Substitutions in a minibinder against a Sordariomycetes thioesterase

The target was a thioesterase from Sordariomycetes.

Target sequence: MPTHTASLEFRVYHDPFGHIIDAGFSHFVSTCSFRMFESFEACLGDKVDELLNATGIGVTVKQLIVNIKRPVSYPDSIICAIRLGEFKPDRYFITVTMWSLQQQALAAKSSGWMVFFDYRKGKIANLMDIGGVYRDLHEALAVKCQKMK

Starting binder sequence: MIKVKRKPLKSINGGLRIDQLEIEDLEDILEDLDIISFQHISNEPVSNEELGKSLEKFIKELKKEIKEEKKQ

Backbone model:
Amino acid sequence: MPTHTASLEFRVYHDPFGHIIDAGFSHFVSTCSFRMFESFEACLGDKVDELLNATGIGVTVKQLIVNIKRPVSYPDSIICAIRLGEFKPDRYFITVTMWSLQQQALAAKSSGWMVFFDYRKGKIANLMDIGGVYRDLHEALAVKCQKMK
Amino acid sequence: MIKVKRKPLKSINGGLRIDQLEIEDLEDILEDLDIISFQHISNEPVSNEELGKSLEKFIKELKKEIKEEKKQ
């Protein structure tokens, strides 16, 4: 069942000319963003499931811009480079630059704002105010951004 | 050549494979870049050697892209 679902999602994001549409690149950005947080399970512990399933403190898109540089057609594979710009206690700016292996070239660049959201309370969440593992996550990401400067 | 290992994420579903790329000496390679993660999205196998060669080219183009951003 999962294999069929993922294959259908991939095909749905193609136009009649066989090229990935903007929604497909937006899907890559979202998937990369959420799977990035899977890699931070050491900070979040059991709370990573709430983040990924949006059942507590999670992430939602505030704004996303997709610039397609080259059409991408199936079959292909994509390397995504994730950059975090302005990381704040309640939101972060994300840039994802995407490389097509088949074309050996930049395929797309997306950027935008993601906000932390408390899905139980229906409001923006501030990781530093919540504290605990969420403060640990914020501090870990802030340290990473500082080292890269 | 960039040496790469793949760390598959817990959530691998369907025909798309998503692997977090672990890059040896990443800080040395990306000194001026604020890249926090590389992820590879594929529906067919790609060797670590092919990924490494592609990453070398990708990082060169990334550096140019980011340098142009900073001129603005």

No binding measurements entered this account; every structure and outcome was predicted.

Trial 1. The S11Y+Q39K+F58L variant was predicted to engage the target far less strongly than the starting binder, which remained the working design. Binder Tyr11 lost serine's hydrogen bonds to target Arg35 and Glu38, while Lys39 brought a like charge close to that arginine. Binder Leu58 lacked phenylalanine's contacts with target Ala81, Thr97 and Leu106. Any of these changes could have contributed.

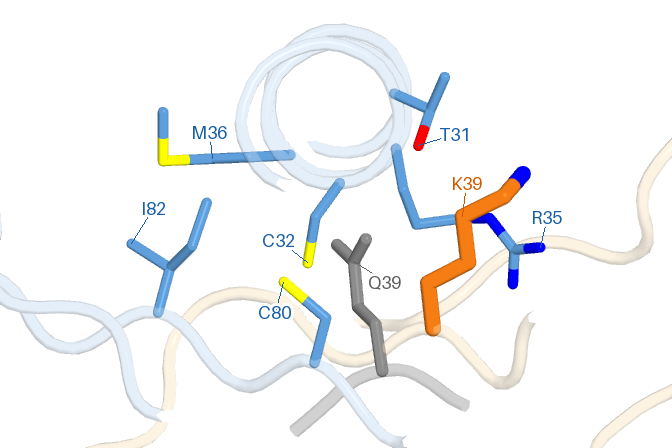
Q39K, with the old side chain in gray, the new in orange, and target residues including Cys32, Arg35 and Ile82 in blue. Throughout, dashed lines are the polar contacts of just the one model drawn; some don't hold up in repeat predictions, and the text doesn't count them.

Trial 2. The predicted binding outlook for G15W+I18D+L55M was negative, and the set was dropped. Binder Ile18 had rested against target Thr31 and Arg35, whereas the shorter, charged Asp18 found no lasting partner, and the pose shifted. Binder Trp15 made no stable contact, and Met55 preserved the packing on target Ile79.

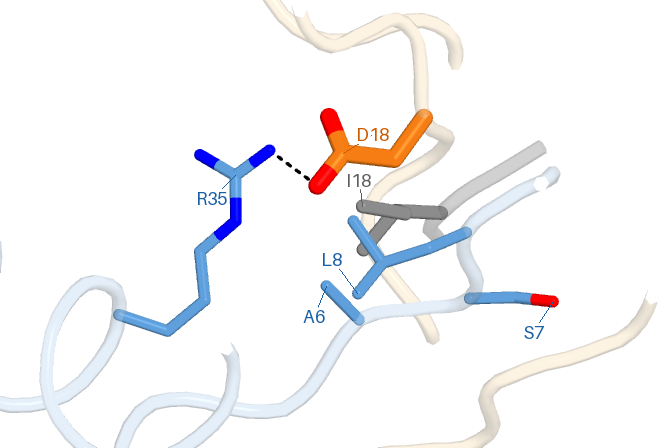
I18D near target Ala6, Ser7, Leu8 and Arg35, with the old binder superimposed on the new pose.

Trial 3. As modelled, F38I+Q39I+L51I strengthened binding, and the variant became the working design. Ile39, in the binder's third strand, gave up glutamine's hydrogen bond to target Cys32 but packed against Cys32, Arg35 and Ile82, suggesting that this site suited a nonpolar side chain. Binder Ile38 and Ile51 only grazed the target, where their predecessors had lain against its Ala81 and Ile79, respectively.

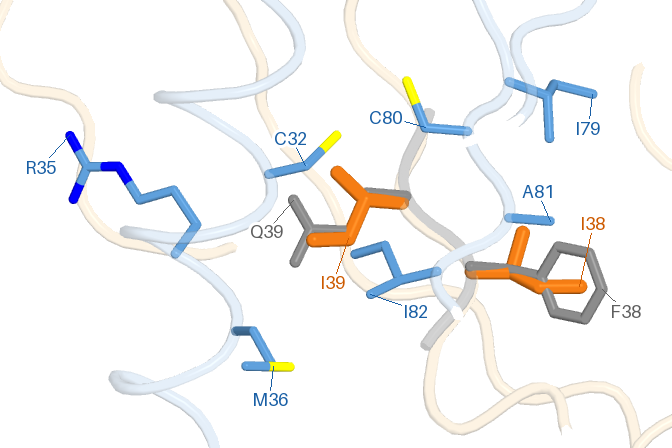
Q39I and F38I beside target Cys32, Arg35, Ala81 and Ile82.

Trial 4. The I18Q+I35F+S37V variant was predicted to engage the target more strongly than the working design and replaced it. The binder's third strand shifted register: Phe35 now made backbone hydrogen bonds with target Ile82, previously the partner of binder Ser37, and Val37 paired with target Cys80. Their side chains lay against a target helix, at Arg35 and Met36 and at Cys32, respectively. Binder Gln18 replaced packing on target Arg35 with a hydrogen bond. No substitution could be credited alone.

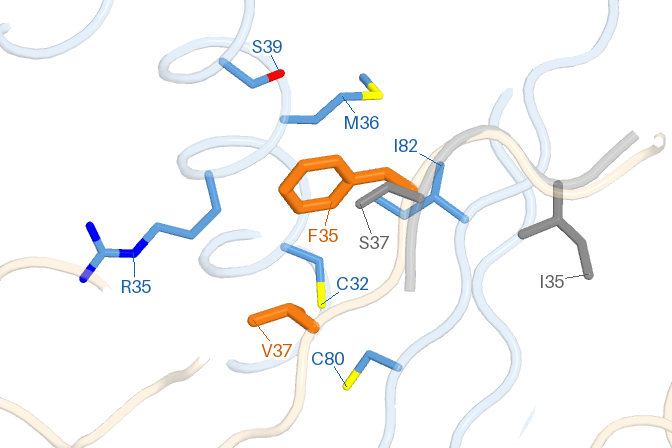
I35F and S37V near target Cys32, Met36, Cys80 and Ile82, with the old binder superimposed on the new pose.

Trial 5. The computed binding outlook for I41F+L62T+I66A was strongly negative, and the working design stood. Binder Phe41 additionally reached target Val12, Ile20 and Val72, but the smaller residues at binder positions 62 and 66 lost hold of target Thr97 and Arg83, and the pose moved. Lost packing along the binder's second helix may have outweighed the gain in the loop.

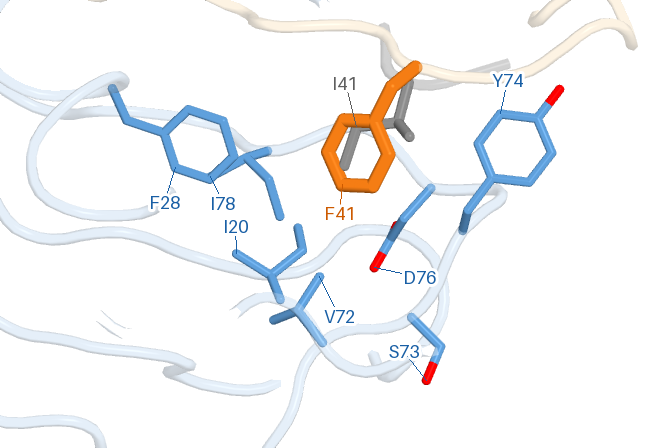
I41F among target Ile20, Phe28, Val72, Tyr74 and Ile78.

Trial 6. In the prediction, K10R+L21Y+K70S greatly weakened binding and was not retained. Binder Arg10 gained salt bridges to target Glu38, Glu41 and Asp49, but binder Tyr21 lost leucine's contact with target Ile79. Binder position 70 had no steady contact either way. The hydrophobic contact was possibly worth more than the added charge pairs.

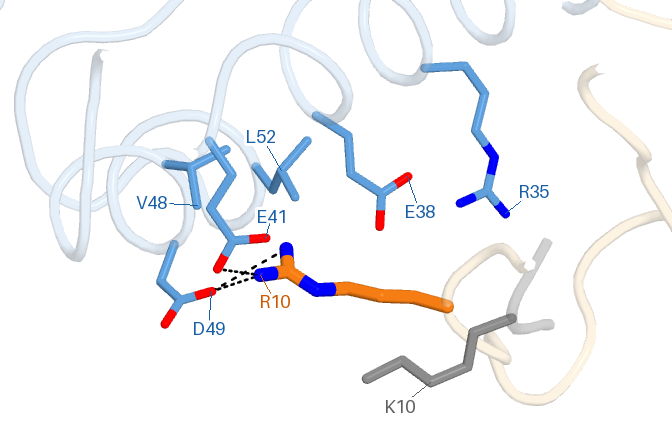
K10R with target Arg35, Glu38, Glu41 and Asp49.

Trial 7. The D34V+F58W variant was expected to engage the target about as strongly as the working design, which was kept. Binder Val34 traded aspartate's hydrogen bonds to target Ile82 and Leu84 and salt bridge to Lys144 for packing on Ala81 and Arg83. Binder Trp58 retained only target Ile79 and Trp99 among phenylalanine's partners. A new salt bridge from binder Asp32 to target Arg83 may have helped offset the losses.

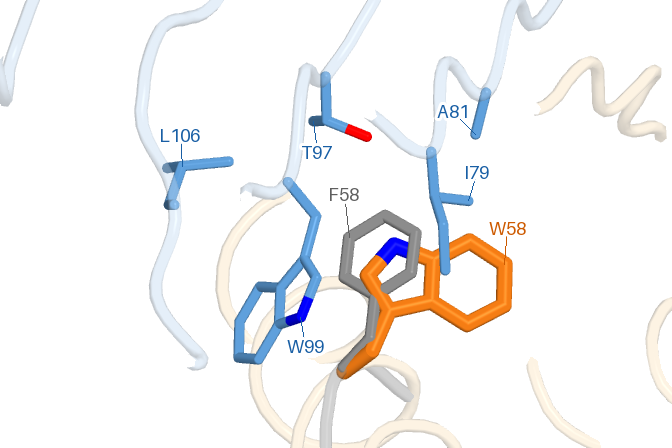
F58W beside target Ile79, Thr97, Trp99 and Leu106.

Trial 8. For G14M+D34H+S54K, the predicted binding outlook was strongly negative, and the set was discarded. Binder His34 exchanged aspartate's polar contacts for packing on target Arg83, and binder Met14 reached target His27. Binder Lys54 packed against target Gln104 but lost serine's hydrogen bond to it, as did binder Lys57 its own. Trial 7 had tolerated losing the aspartate, so that loss alone seemed an insufficient explanation.

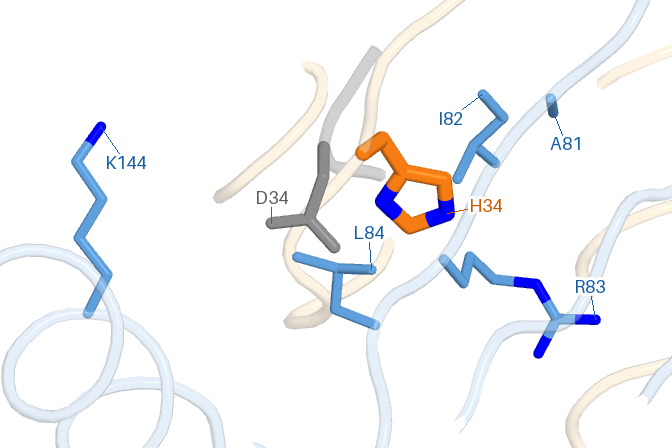
D34H near target Ile82, Arg83, Leu84 and Lys144.

Trial 9. As computed, D34I+I36Y+F58Y sharply weakened binding and was set aside. Binder Ile34 merely brushed target Ile82, while binder Tyr36 settled on target Ala81. Binder Tyr58 left that alanine and hydrogen-bonded to target Ile79 and Thr97. Burying a hydroxyl, or losing the aspartate's contacts without replacement, may have been costly.

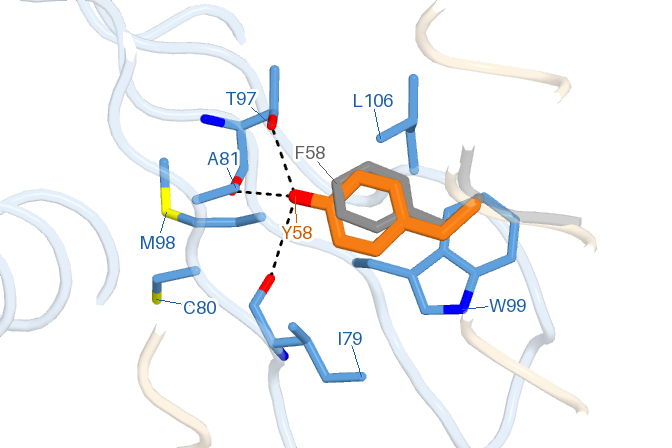
F58Y among target Ile79, Ala81, Thr97 and Trp99.

Trial 10. The D34A+N43Q variant was predicted to engage the target more strongly and became the working design. Binder Ala34 gave up aspartate's polar contacts and rested on target Arg83, which also formed a salt bridge with binder Asp32. Binder Leu33 and Phe35 gained packing on target Lys144 and Ser39, respectively. Binder Gln43 scarcely reached target Ala6, so the loop around the alanine was the likelier source, although neither substitution was tested alone.

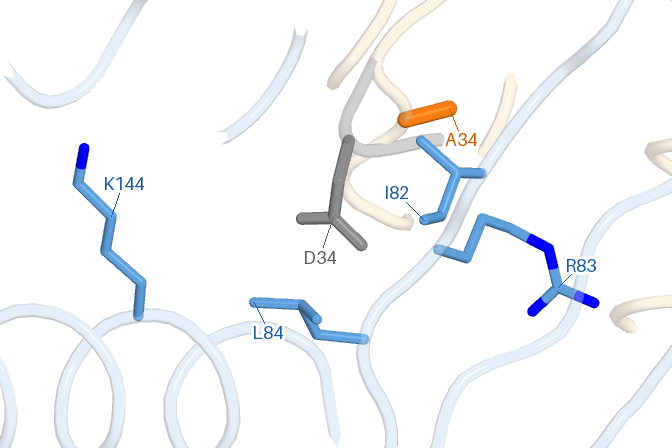
D34A beside target Ile82, Arg83, Leu84 and Lys144.

Trial 11. The modelled binding outlook for N13K+G15R+F35L was negative, leaving the working design unchanged. Binder Leu35 kept its backbone pairing with target Ile82 but no longer covered Met36 and Ser39, perhaps for want of the ring's reach. Binder Lys13 and Arg15 made little or no contact.

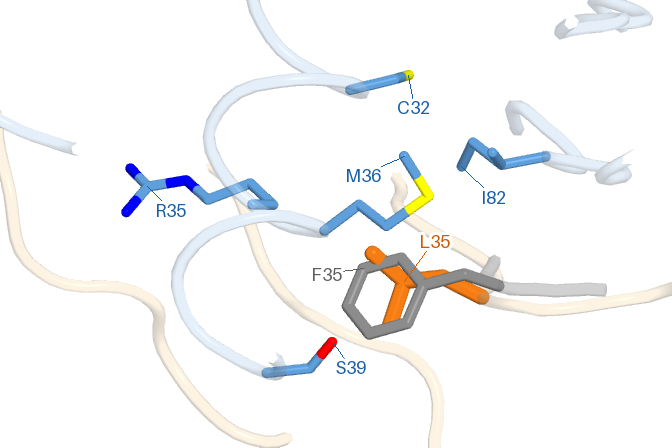
F35L with target Arg35, Met36, Ser39 and Ile82.

Trial 12. By prediction, F35W+I38F+I39N greatly weakened binding and was not adopted. The variant could not be placed reliably on the target, so its contacts were unknown. Added bulk at binder positions 35 and 38 may have disturbed the strand, as might a polar residue where binder Ile39 had met target Phe28 and Thr31.

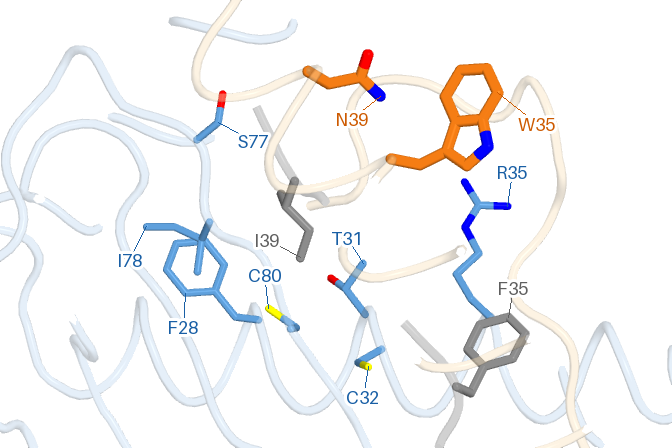
F35W and I39N near target Phe28, Thr31, Cys32 and Arg35, with the variant superimposed on the earlier design's pose.

Trial 13. The I12K+Q18I+L33D variant was computed to engage the target less strongly than the working design and was dropped. Binder Lys12 lost isoleucine's packing on target Phe34 and Arg35, and binder Ile18 could not replace glutamine's hydrogen bond to that arginine. A new salt bridge from binder Asp33 to target Lys144 apparently failed to compensate.

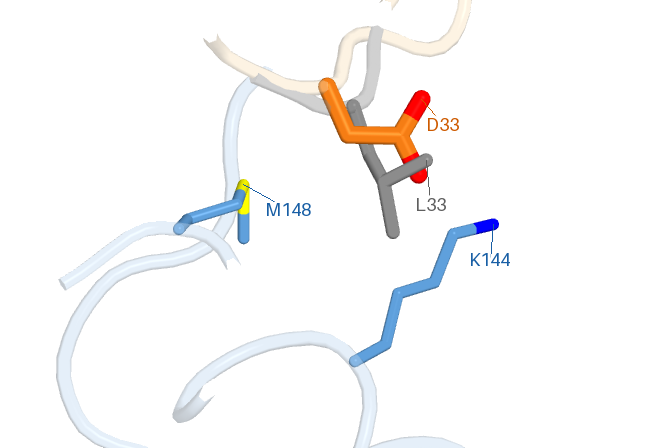
L33D beside target Lys144 and Met148.

Trial 14. The predicted binding outlook for L21N+L33I was strongly negative, and neither substitution was kept. Binder Asn21 lost contact with target Ile79, as tyrosine had in trial 6. Binder Ile33 moved from target Lys144 and Met148 to Ala81. In the shifted pose, binder Lys10 and Ile12 also released target Arg35, suggesting a disturbance well beyond the substituted sites.

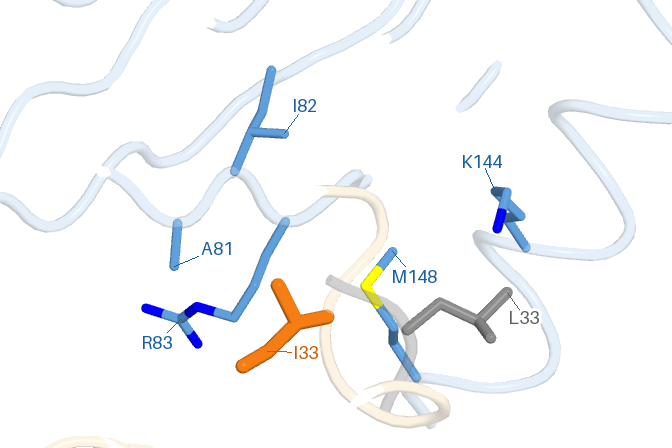
L33I with target Ala81, Arg83, Lys144 and Met148.

Trial 15. As modelled, I39L+I66L weakened binding greatly, and the working design was retained. Both leucines kept the isoleucines' partners, and binder Leu39 added target Cys80. Elsewhere, some packing was gained and some lost, including that of binder Leu33 on target Lys144. The contacts did not explain so large a decline.

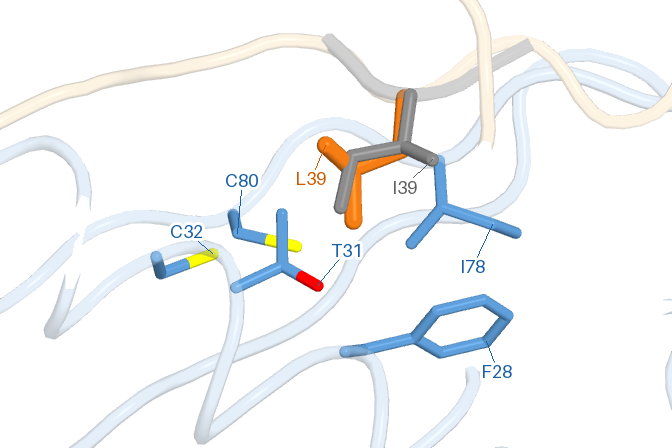
I39L among target Phe28, Thr31, Ile78 and Cys80.

Trial 16. The Q18I+I38F variant was predicted to engage the target less strongly than the working design and was not carried forward. Binder Phe38 touched target Ser77, Ile79 and Leu101, just as isoleucine had. Binder Ile18 again lacked the hydrogen bond to target Arg35, a plausible cause shared with trial 13.

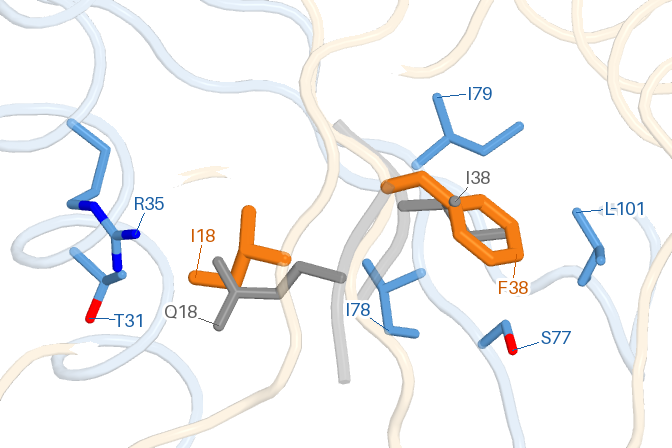
I38F and Q18I near target Thr31, Arg35, Ser77, Ile79 and Leu101.

Trial 17. For F35H+H40N+K57S, the computed binding outlook was strongly negative, and the set was discarded. The more polar binder His35 kept its backbone pairing but packed only on target Met36. Binder Asn40 kept the hydrogen bond to target Ser77 without histidine's packing, and binder Ser57 lost the hydrogen bond to target Gln104. These losses may have accumulated.

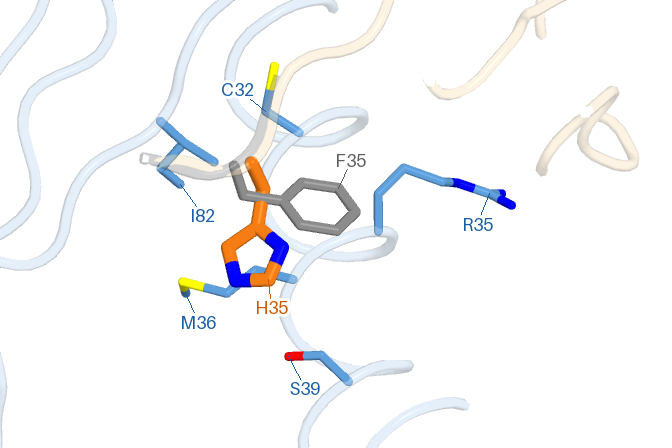
F35H beside target Arg35, Met36, Ser39 and Ile82.

The best design was that of trial 10, carrying I18Q+D34A+I35F+S37V+F38I+Q39I+N43Q+L51I. It was predicted to bind far better than the starting binder, with a confidently modelled interface.

Final binder sequence: MIKVKRKPLKSINGGLRQDQLEIEDLEDILEDLAFIVIIHISQEPVSNEEIGKSLEKFIKELKKEIKEEKKQ

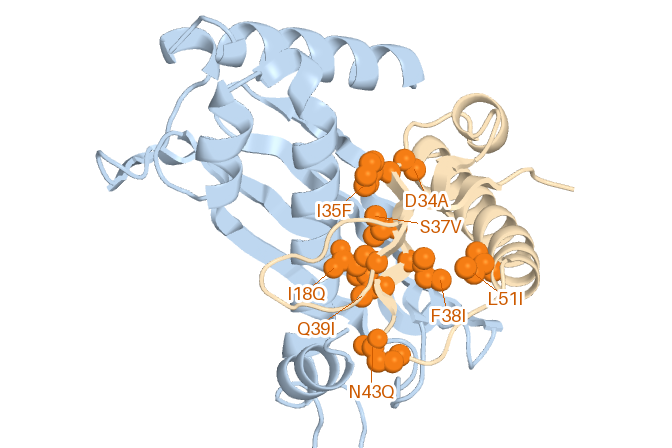
The final complex, with the target in pale blue, the binder in pale orange and side chains differing from the start as orange spheres.

The predictions favored a binder strand whose positions 35, 37, 39 and 41 paired with the backbone of target Ile82, Cys80, Ile78 and Asp76. Because substitutions were always combined, side-chain preferences remained inferences. Hydrophobic residues suited these four binder positions, with Phe35, Val37, Ile39 and Ile41 covering the target helix from Phe28 to Ser39. Binder Ile12 packed on target Arg35 and binder Gln18 hydrogen-bonded to it, while a small Ala34 beside Leu33 suited the binder loop preceding the strand.

The predictions also favored binder Leu21 on target Ile79 and an aromatic Phe58 against target Ile79 and Trp99, where tryptophan appeared tolerable. Along the binder's second helix, Leu62 and Ile66 supplied nonpolar bulk, while Ser54 and Lys57 hydrogen-bonded to target Gln104. Binder Glu65 and Glu69 complemented target Arg83 and Lys109.

Disfavored combinations replaced binder Phe35 or Leu21, put lysine, asparagine or even leucine at position 39, removed the hydrogen bond from position 18, or shortened positions 62 and 66. Added salt bridges did not rescue the variants that lost hydrophobic packing at binder position 12 or 21.